The target was a bacterial protein annotated as Activator of Hsp90 ATPase homologue 1/2-like C-terminal domain-containing protein, possibly just one domain of it. Its site combined a helical stretch, the edge of a sheet and loops rich in aromatic residues and prolines.

Target sequence: MVKNDFNSSISAKISASEAIKKISKIPEWWGITFAGNSEKQDDKFTVNMGGDSFFNFTVEELIPDKRVVWLVTDCNMPWYSDKKEWAKTKLIFDLNENNGMTELNFTHEGLTPNVECYNDCAPGWTHWIKTSLFSYFTTGKGIFRPPTK

Starting minibinder, 65 residues: NRIKTYRRGFGAYFMPYYAALKEELKRRGLKLTDQEIRKYAKKLLKEDPEAFDRLMEYVMDKADQ

Backbone model:
Amino acid sequence: MVKNDFNSSISAKISASEAIKKISKIPEWWGITFAGNSEKQDDKFTVNMGGDSFFNFTVEELIPDKRVVWLVTDCNMPWYSDKKEWAKTKLIFDLNENNGMTELNFTHEGLTPNVECYNDCAPGWTHWIKTSLFSYFTTGKGIFRPPTK
Amino acid sequence: NRIKTYRRGFGAYFMPYYAALKEELKRRGLKLTDQEIRKYAKKLLKEDPEAFDRLMEYVMDKADQ
Repeated sequence: MVKNDFNSSISAKISASEAIKKISKIPEWWGITFAGNSEKQDDKFTVNMGGDSFFNFTVEELIPDKRVVWLVTDCNMPWYSDKKEWAKTKLIFDLNENNGMTELNFTHEGLTPNVECYNDCAPGWTHWIKTSLFSYFTTGKGIFRPPTK
Repeated sequence: NRIKTYRRGFGAYFMPYYAALKEELKRRGLKLTDQEIRKYAKKLLKEDPEAFDRLMEYVMDKADQ
């Protein structure tokens, strides 16, 4: 069976080394509130969405220029019945640098069409990856709300 | 050009601005649970997407202050 984990990809004129640095600067492209450390294997951080919401992460894997994996160790999404739906899922950033371009393939392992948040979370990830992180890679600024024009 | 981007990004914009949305709905006299707020927002998006867009733009402008 083909796994249906959420996947989204971008390509940008940036080195893989610089792309990994930018991915770790989480407040620049994702999340309103960030606390902790996200640069080294076994680092732990939290993203807080306001109120009682949060996502806790561990940097489970870091391969220079190639790969970063963030394990979701706990979460609370109070607006869903499965408030801990992201727990034990993984955010996977795979990079392939070719001809002055780096392709980033983002996978949310465990986020599949049959889970409660998919129809909200998949379009959300599409924005954060294809629009915000892409803009951060290419212009130095993320995008936290939809373009107005 | 009409602004329709909020509809495509419900999860991206709802979650980061949830606390601000909750406060605004409370100010408007709606005392909803967290799950009811999500239902309210999704129903508004489906039934009156322009009203949803105006609400979210207002909430985001207030939160960015």

All structures and binding outcomes here were computed rather than measured.

At the start, the binder's first helix lay against the target's Trp79, His127 and Trp128. Its second helix reached the target's Trp79, Tyr80 and Asp120, and its third offered acidic side chains to the target's Arg145. A script made each candidate by replacing binder residues in the baseline, the best design so far.

The first candidate, with leucine in place of Tyr6, looked like neither a better nor a worse binder in the prediction. Tyrosine had rested on the target's Pro146, while leucine found no lasting partner, suggesting that this first-helix contact was dispensable. The baseline stayed.

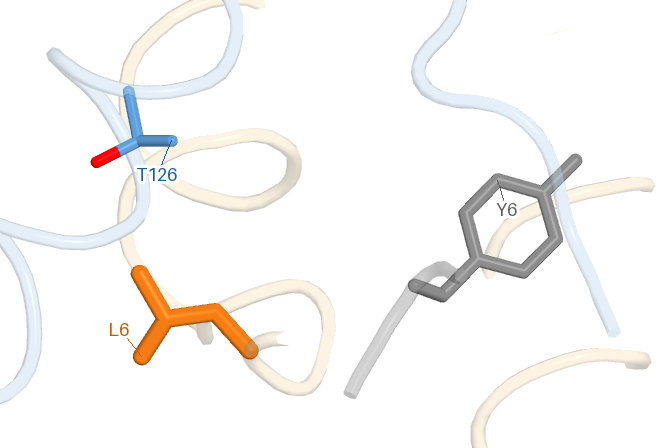
Leucine in place of Tyr6 near the target's Thr126, with the old binder overlaid on the new pose, the old side chain gray, the new one orange and target residues blue. Dashes in these pictures mark polar contacts in a single prediction; the text goes by what most predictions agree on, which may be fewer bonds.

For isoleucine in place of Pro16 and arginine in place of Tyr17, the model expected binding to rise sharply. Position 16 traded the target's Ile32 and Met49 for Trp128. Where Tyr17 had only grazed the surface, arginine hydrogen-bonded to the backbone of the target's Gly31. Removing a proline may also have steadied the first helix, though neither replacement was tested alone. Both entered the baseline.

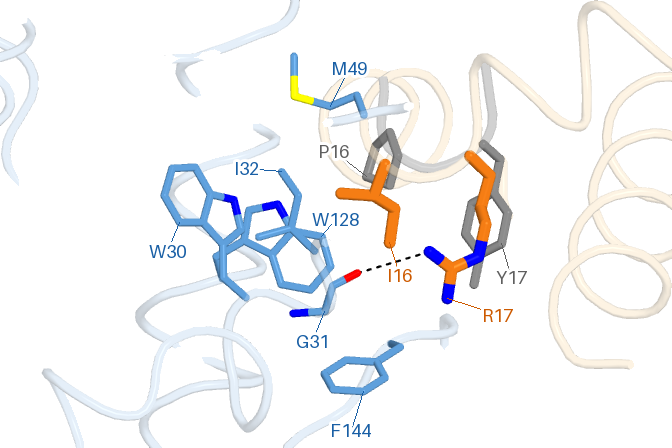
Isoleucine in place of Pro16 and arginine in place of Tyr17, with the target's Gly31, Ile32, Met49 and Trp128.

In simulations of the complex, lysine in place of Arg2 with glutamate in place of Asp64 made predicted binding far less favorable. Glutamate kept the salt bridge to the target's Arg145, but position 2 left the target's Thr148 and only brushed Phe134. The pose shifted, and the binder's Ile3 lost its backbone hydrogen bond to the target's Lys149. The pair was dropped.

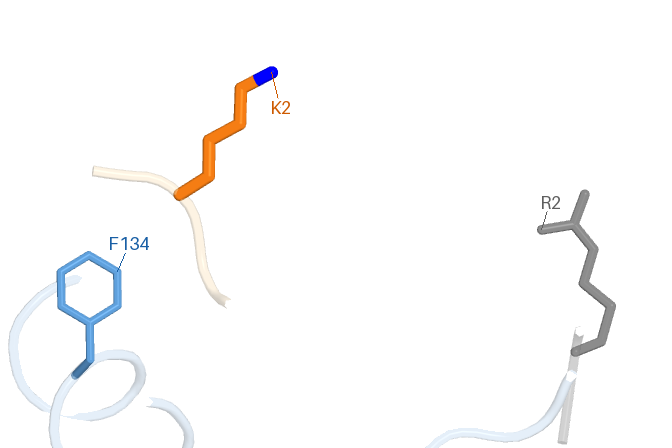
Lysine in place of Arg2 near the target's Phe134, with the old binder overlaid on the new pose.

The candidate with tryptophan in place of Ile3 and valine in place of Asp34 looked like a far worse binder to the model. The old residues had met the target's Lys149 and Pro78, respectively. No reliable pose emerged, leaving no new contacts to explain the result.

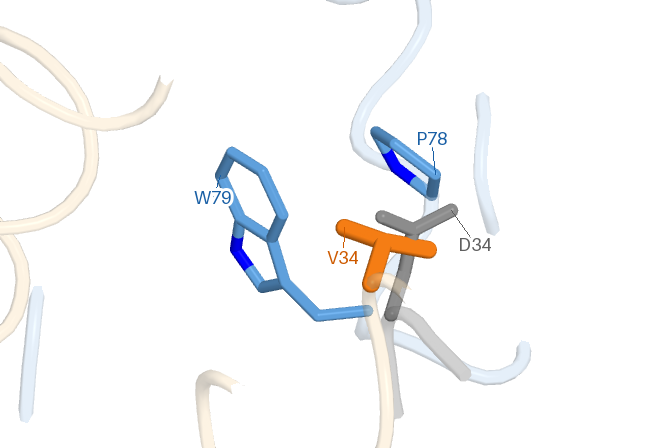
Valine in place of Asp34, with the target's Pro78 and Trp79.

For glutamine in place of Asn1 and lysine in place of Tyr18, the model expected binding to fall steeply. It could not place this binder with confidence. Asn1 had lacked a steady partner, whereas Tyr18 had leaned on the target's Trp79, so exchanging that ring for a charge was a plausible but unproven cause.

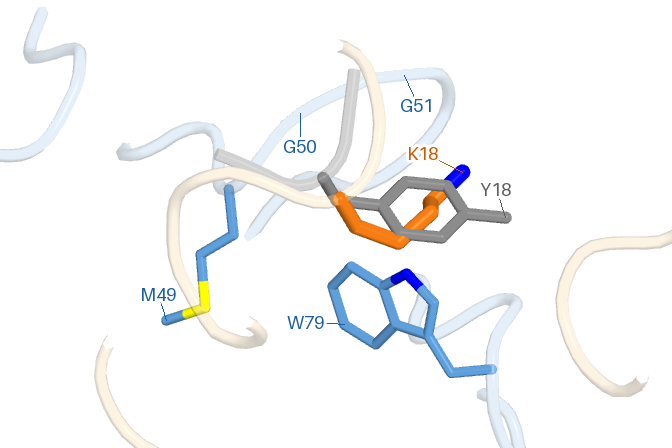
Lysine in place of Tyr18, with the target's Met49, Gly50 and Trp79.

With tyrosine in place of both Gly9 and Arg38, the simulated candidate was predicted to bind more favorably than the baseline. Position 9, previously without a steady contact, now reached the target's His127, Pro146 and Pro147. On the second helix, Tyr38 kept arginine's packing against the target's Trp79 and Tyr80 and exchanged a salt bridge to Asp120 for packing and a hydrogen bond. The added ring surface probably helped, and both were carried forward.

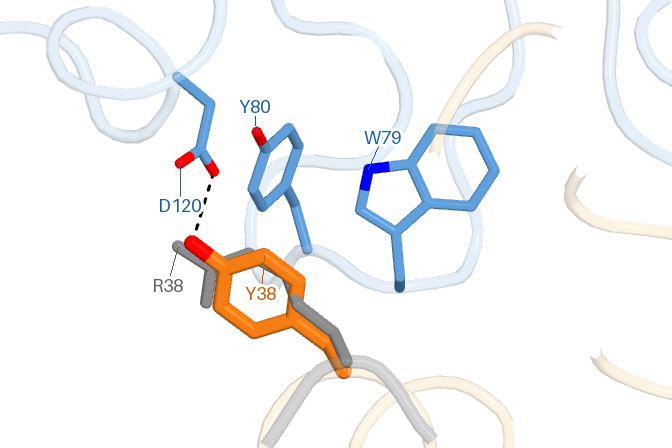
Tyrosine in place of Arg38, with the target's Trp79, Tyr80 and Asp120.

Phenylalanine in place of both Lys4 and Tyr18 looked neither better nor worse for predicted binding. Position 4 still lay along the target's Arg145, Pro146 and Thr148, and position 18 still met its Trp79, apparently with little need for a hydroxyl. Neither was kept.

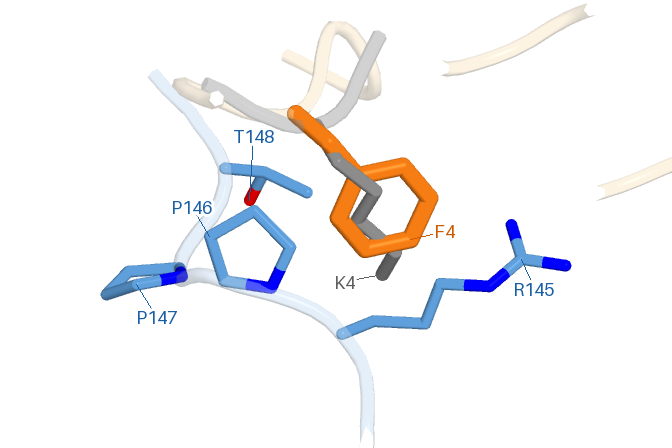
Phenylalanine in place of Lys4, with the target's Arg145 through Thr148.

For histidine in place of Arg17 and isoleucine in place of Tyr18, the model expected binding to fall. Histidine lost arginine's light touch on the target's Gly31. Isoleucine still reached the target's Trp79, but next door the binder's Ala19 lost its backbone hydrogen bond to the target's Met49. A branched side chain may have fitted less well than a ring, though either replacement could have been responsible.

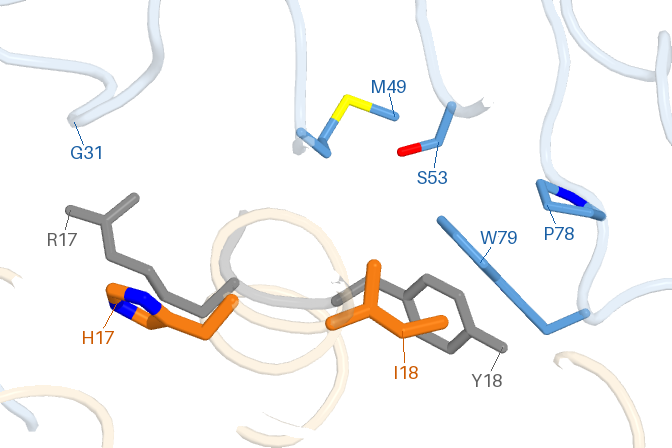
Isoleucine in place of Tyr18 and histidine in place of Arg17, with the target's Gly31, Met49 and Trp79.

In simulations, the candidate with only glutamate in place of Asp64 was predicted to bind about as favorably as the baseline, which stayed. Either acid could pair with the target's Arg145. That pointed to lysine at position 2 as the likelier cause of the earlier large loss, although the baseline had since changed.

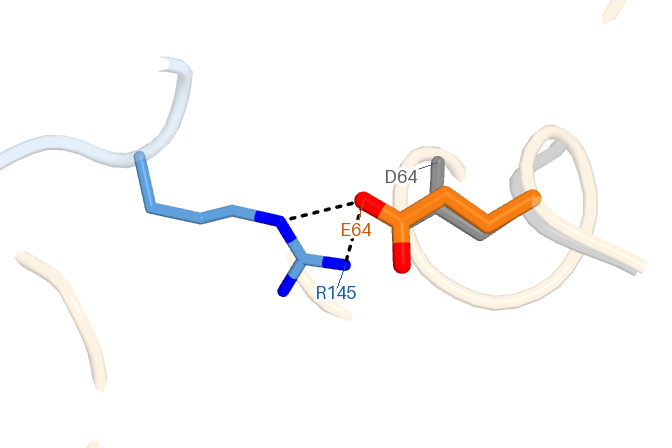
Glutamate in place of Asp64, with the target's Arg145.

Alanine in place of Lys4 with tryptophan in place of Ile16 looked level with the baseline in the prediction. Tryptophan kept the target's Ile32 and Trp128, adding its Phe144 and a hydrogen bond to its Trp30 backbone. Alanine held the target's Pro146 but gave up Arg145 and Thr148. Gains and losses may have cancelled, and neither replacement advanced.

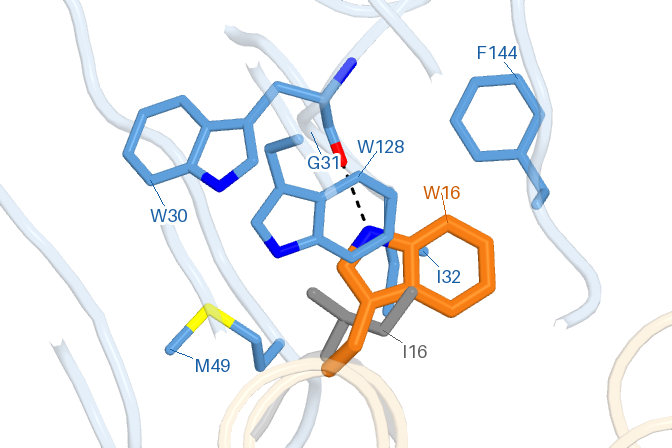
Tryptophan in place of Ile16, with the target's Trp30, Ile32, Trp128 and Phe144.

For histidine in place of Tyr18 and glutamate in place of Asp64, the model expected binding to hold. Histidine retained the target's Trp79, touched its Met49 and hydrogen-bonded to its Ser53 and Gly50 backbone, while glutamate preserved the salt bridge. The binder's Met15 moved from the target's Tyr80 and Cys121 to its Met49 and Phe55. The extra hydrogen bonds brought no net gain, so the baseline stood.

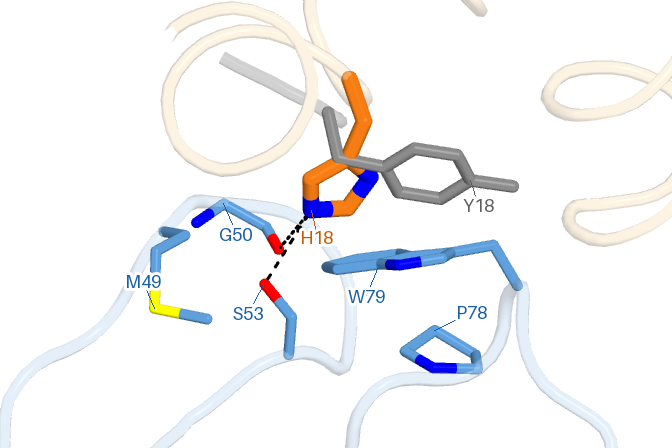
Histidine in place of Tyr18, with the target's Met49, Gly50, Ser53 and Trp79.

With alanine in place of Tyr13 and methionine in place of Asp34, computed binding was far less favorable, and no trustworthy pose remained. Tyr13 had nestled among the target's His127, Trp128, Phe144, Arg145 and Pro146, hydrogen-bonding to His127 and the Arg145 backbone. A methyl group could hardly fill that space, though replacing Asp34 beside the target's Pro78 may also have hurt.

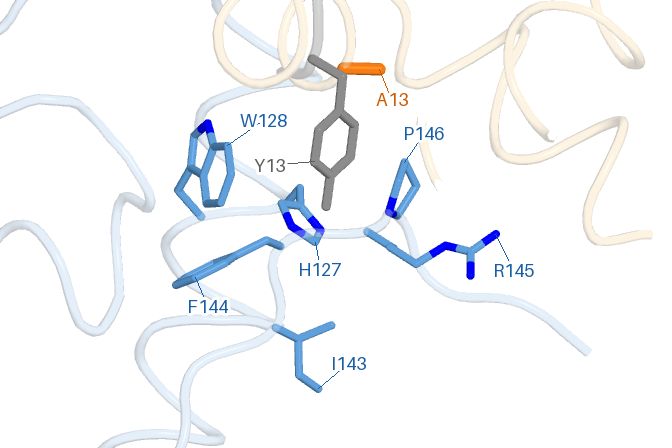
Alanine in place of Tyr13, with the target's His127, Trp128 and Phe144 through Pro146.

The candidate with phenylalanine in place of Tyr18 and glutamate in place of Asp64 looked no better or worse to the model and was set aside. Contacts with the target's Trp79 and Arg145 survived. The binder's Ala19 lost its backbone hydrogen bond here too, so that loss alone probably did not explain the setback with Ile18 and His17.

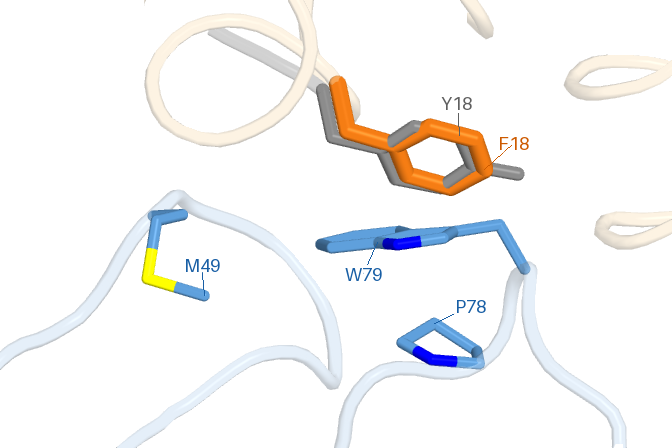
Phenylalanine in place of Tyr18, with the target's Met49, Pro78 and Trp79.

For glutamine in place of Gly11, the model expected binding to fall. Glycine had just skimmed the target's Asp120 and Gly124. Glutamine pressed against the target's Asp120 and Cys121 and hydrogen-bonded to its Tyr80, but the binder's Met15 and Gln35 both lost their packing on that tyrosine. The larger side chain seemed to crowd out useful neighbors.

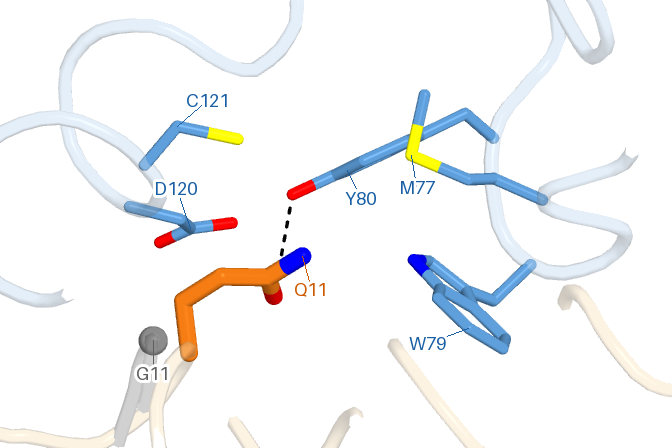
Glutamine in place of Gly11, with the target's Tyr80, Asp120 and Cys121.

In simulations, the candidate with tryptophan in place of both Arg7 and Phe14 was predicted to bind less favorably. Trp7 removed a positive charge near the target's Lys149 but found no partner. Trp14 stayed on the target's Trp79, while the binder's Met15 slipped off the target's Tyr80 and Cys121. Extra bulk may have been the trouble, but Met15 had shifted similarly before without penalty.

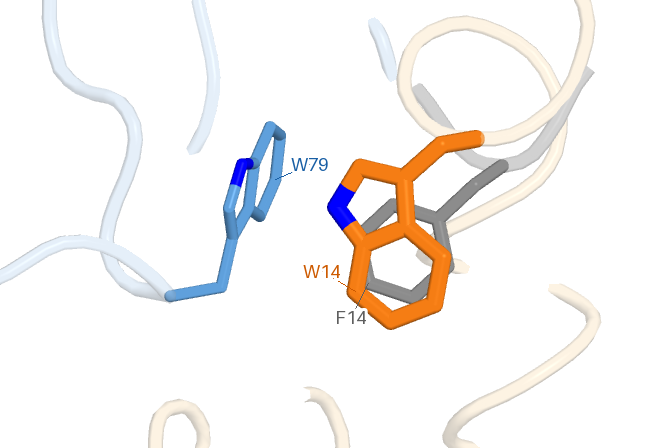
Tryptophan in place of Phe14, with the target's Trp79.

The candidate with lysine in place of Arg7 looked like a better binder in the prediction and became the baseline. Arginine had sat close to the target's Lys149, while lysine, though also positive, made no steady contact. The binder's Arg2 and Thr5 settled onto the target's Pro146. Eased repulsion may have contributed, even as some packing elsewhere was lost.

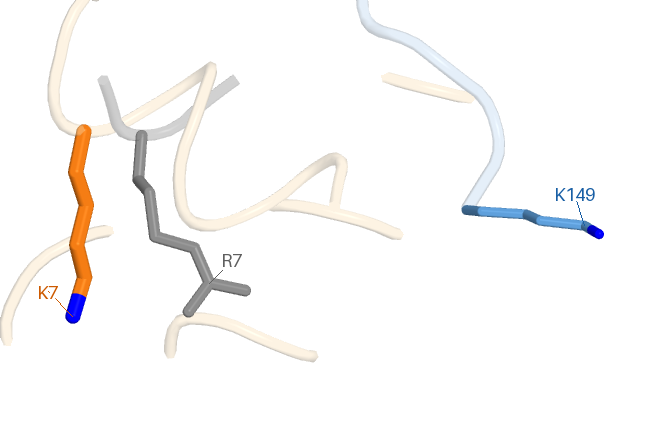
Lysine in place of Arg7, with the target's Lys149.

For isoleucine in place of both Met15 and Asp34, the model expected binding to fall sharply. Position 15 kept the target's Trp79 but exchanged its Tyr80 for Met49. Position 34 shed a like charge near the target's Asp52 and added packing on Trp79, while the binder's Gln35 moved its hydrogen bond from the target's Tyr80 backbone to that of Pro78. The branched side chains may have upset the fit around this loop.

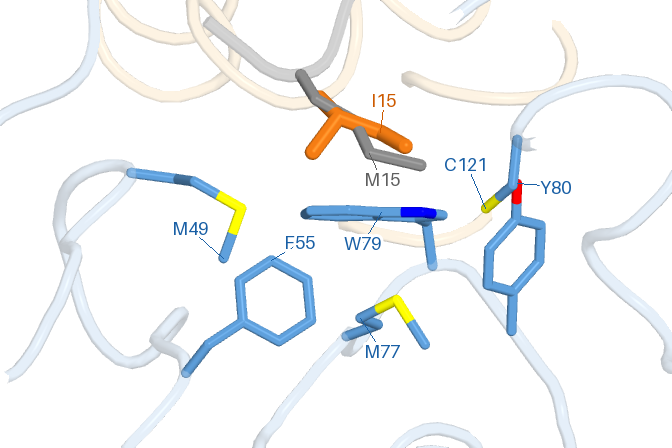
Isoleucine in place of Met15, with the target's Met49, Trp79 and Tyr80.

With leucine in place of Tyr9 and lysine in place of Ile16, the simulated candidate was expected to bind less favorably. Leucine still touched the target's Pro123 and His127. Lysine kept the target's Trp128 and Phe144 and hydrogen-bonded to its Gly31 backbone, but the binder's Tyr13 lost its hydrogen bond to the target's His127, and Ala12 lost packing there too. That loosening, or the cost of tucking a charge among nonpolar groups, could explain the decline.

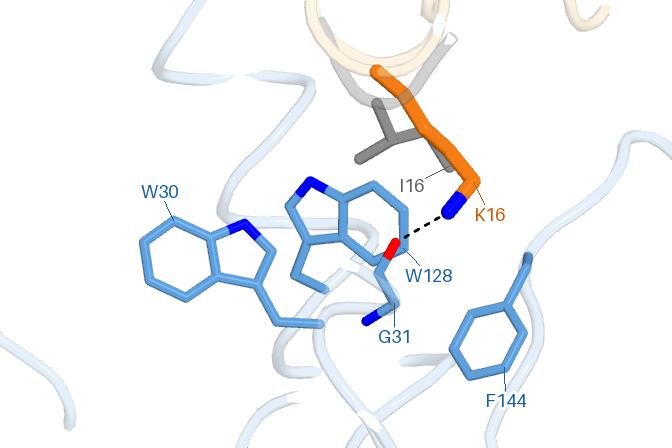
Lysine in place of Ile16, with the target's Gly31, Trp128 and Phe144.

The best design overall carried lysine in place of Arg7, tyrosine in place of Gly9, isoleucine in place of Pro16, arginine in place of Tyr17 and tyrosine in place of Arg38. It was predicted to bind far better than the start, with a confidently modelled interface.

Final sequence: NRIKTYKRYFGAYFMIRYAALKEELKRRGLKLTDQEIYKYAKKLLKEDPEAFDRLMEYVMDKADQ

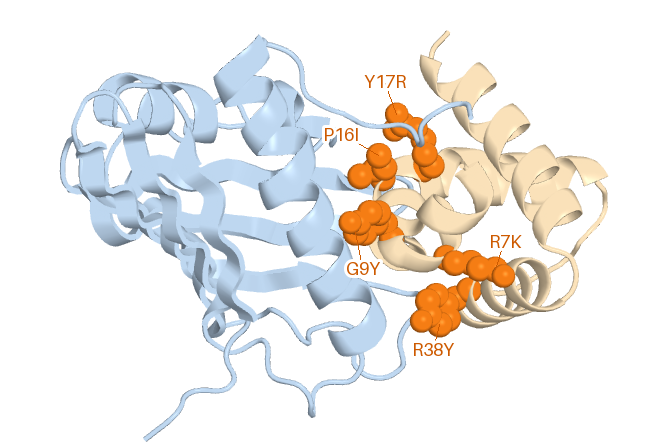
The final complex, with the target pale blue, the binder pale orange and side chains that differ from the start as orange spheres.

The predictions favored a first helix with a largely nonpolar face: Tyr9, Ala12 and Tyr13 around the target's His127, a hydrophobic residue at 16 against its Trp128, and Phe14, Met15 and a ring at 18 around its Trp79. Tyrosine, phenylalanine and histidine all served at 18. On the second helix, the favored design used Gln35 and Tyr38 to hold the target's Trp79 and Tyr80, with Tyr38 and Lys42 engaging its Asp120. On the third, acids at 57, 61 and 64 paired with the target's Arg145, and either acid sufficed at 64.

The predictions also preferred glycine to glutamine at binder position 11, and lysine to arginine at 7. They disfavored candidates that stripped the ring from 13 or 18, put lysine at 2 or 16, put isoleucine at 15 or made Asp34 hydrophobic, though each of those warnings came from paired replacements. Added contacts alone did not ensure better predicted binding, which seemed to depend on preserving the fit around the target's Trp79 and His127.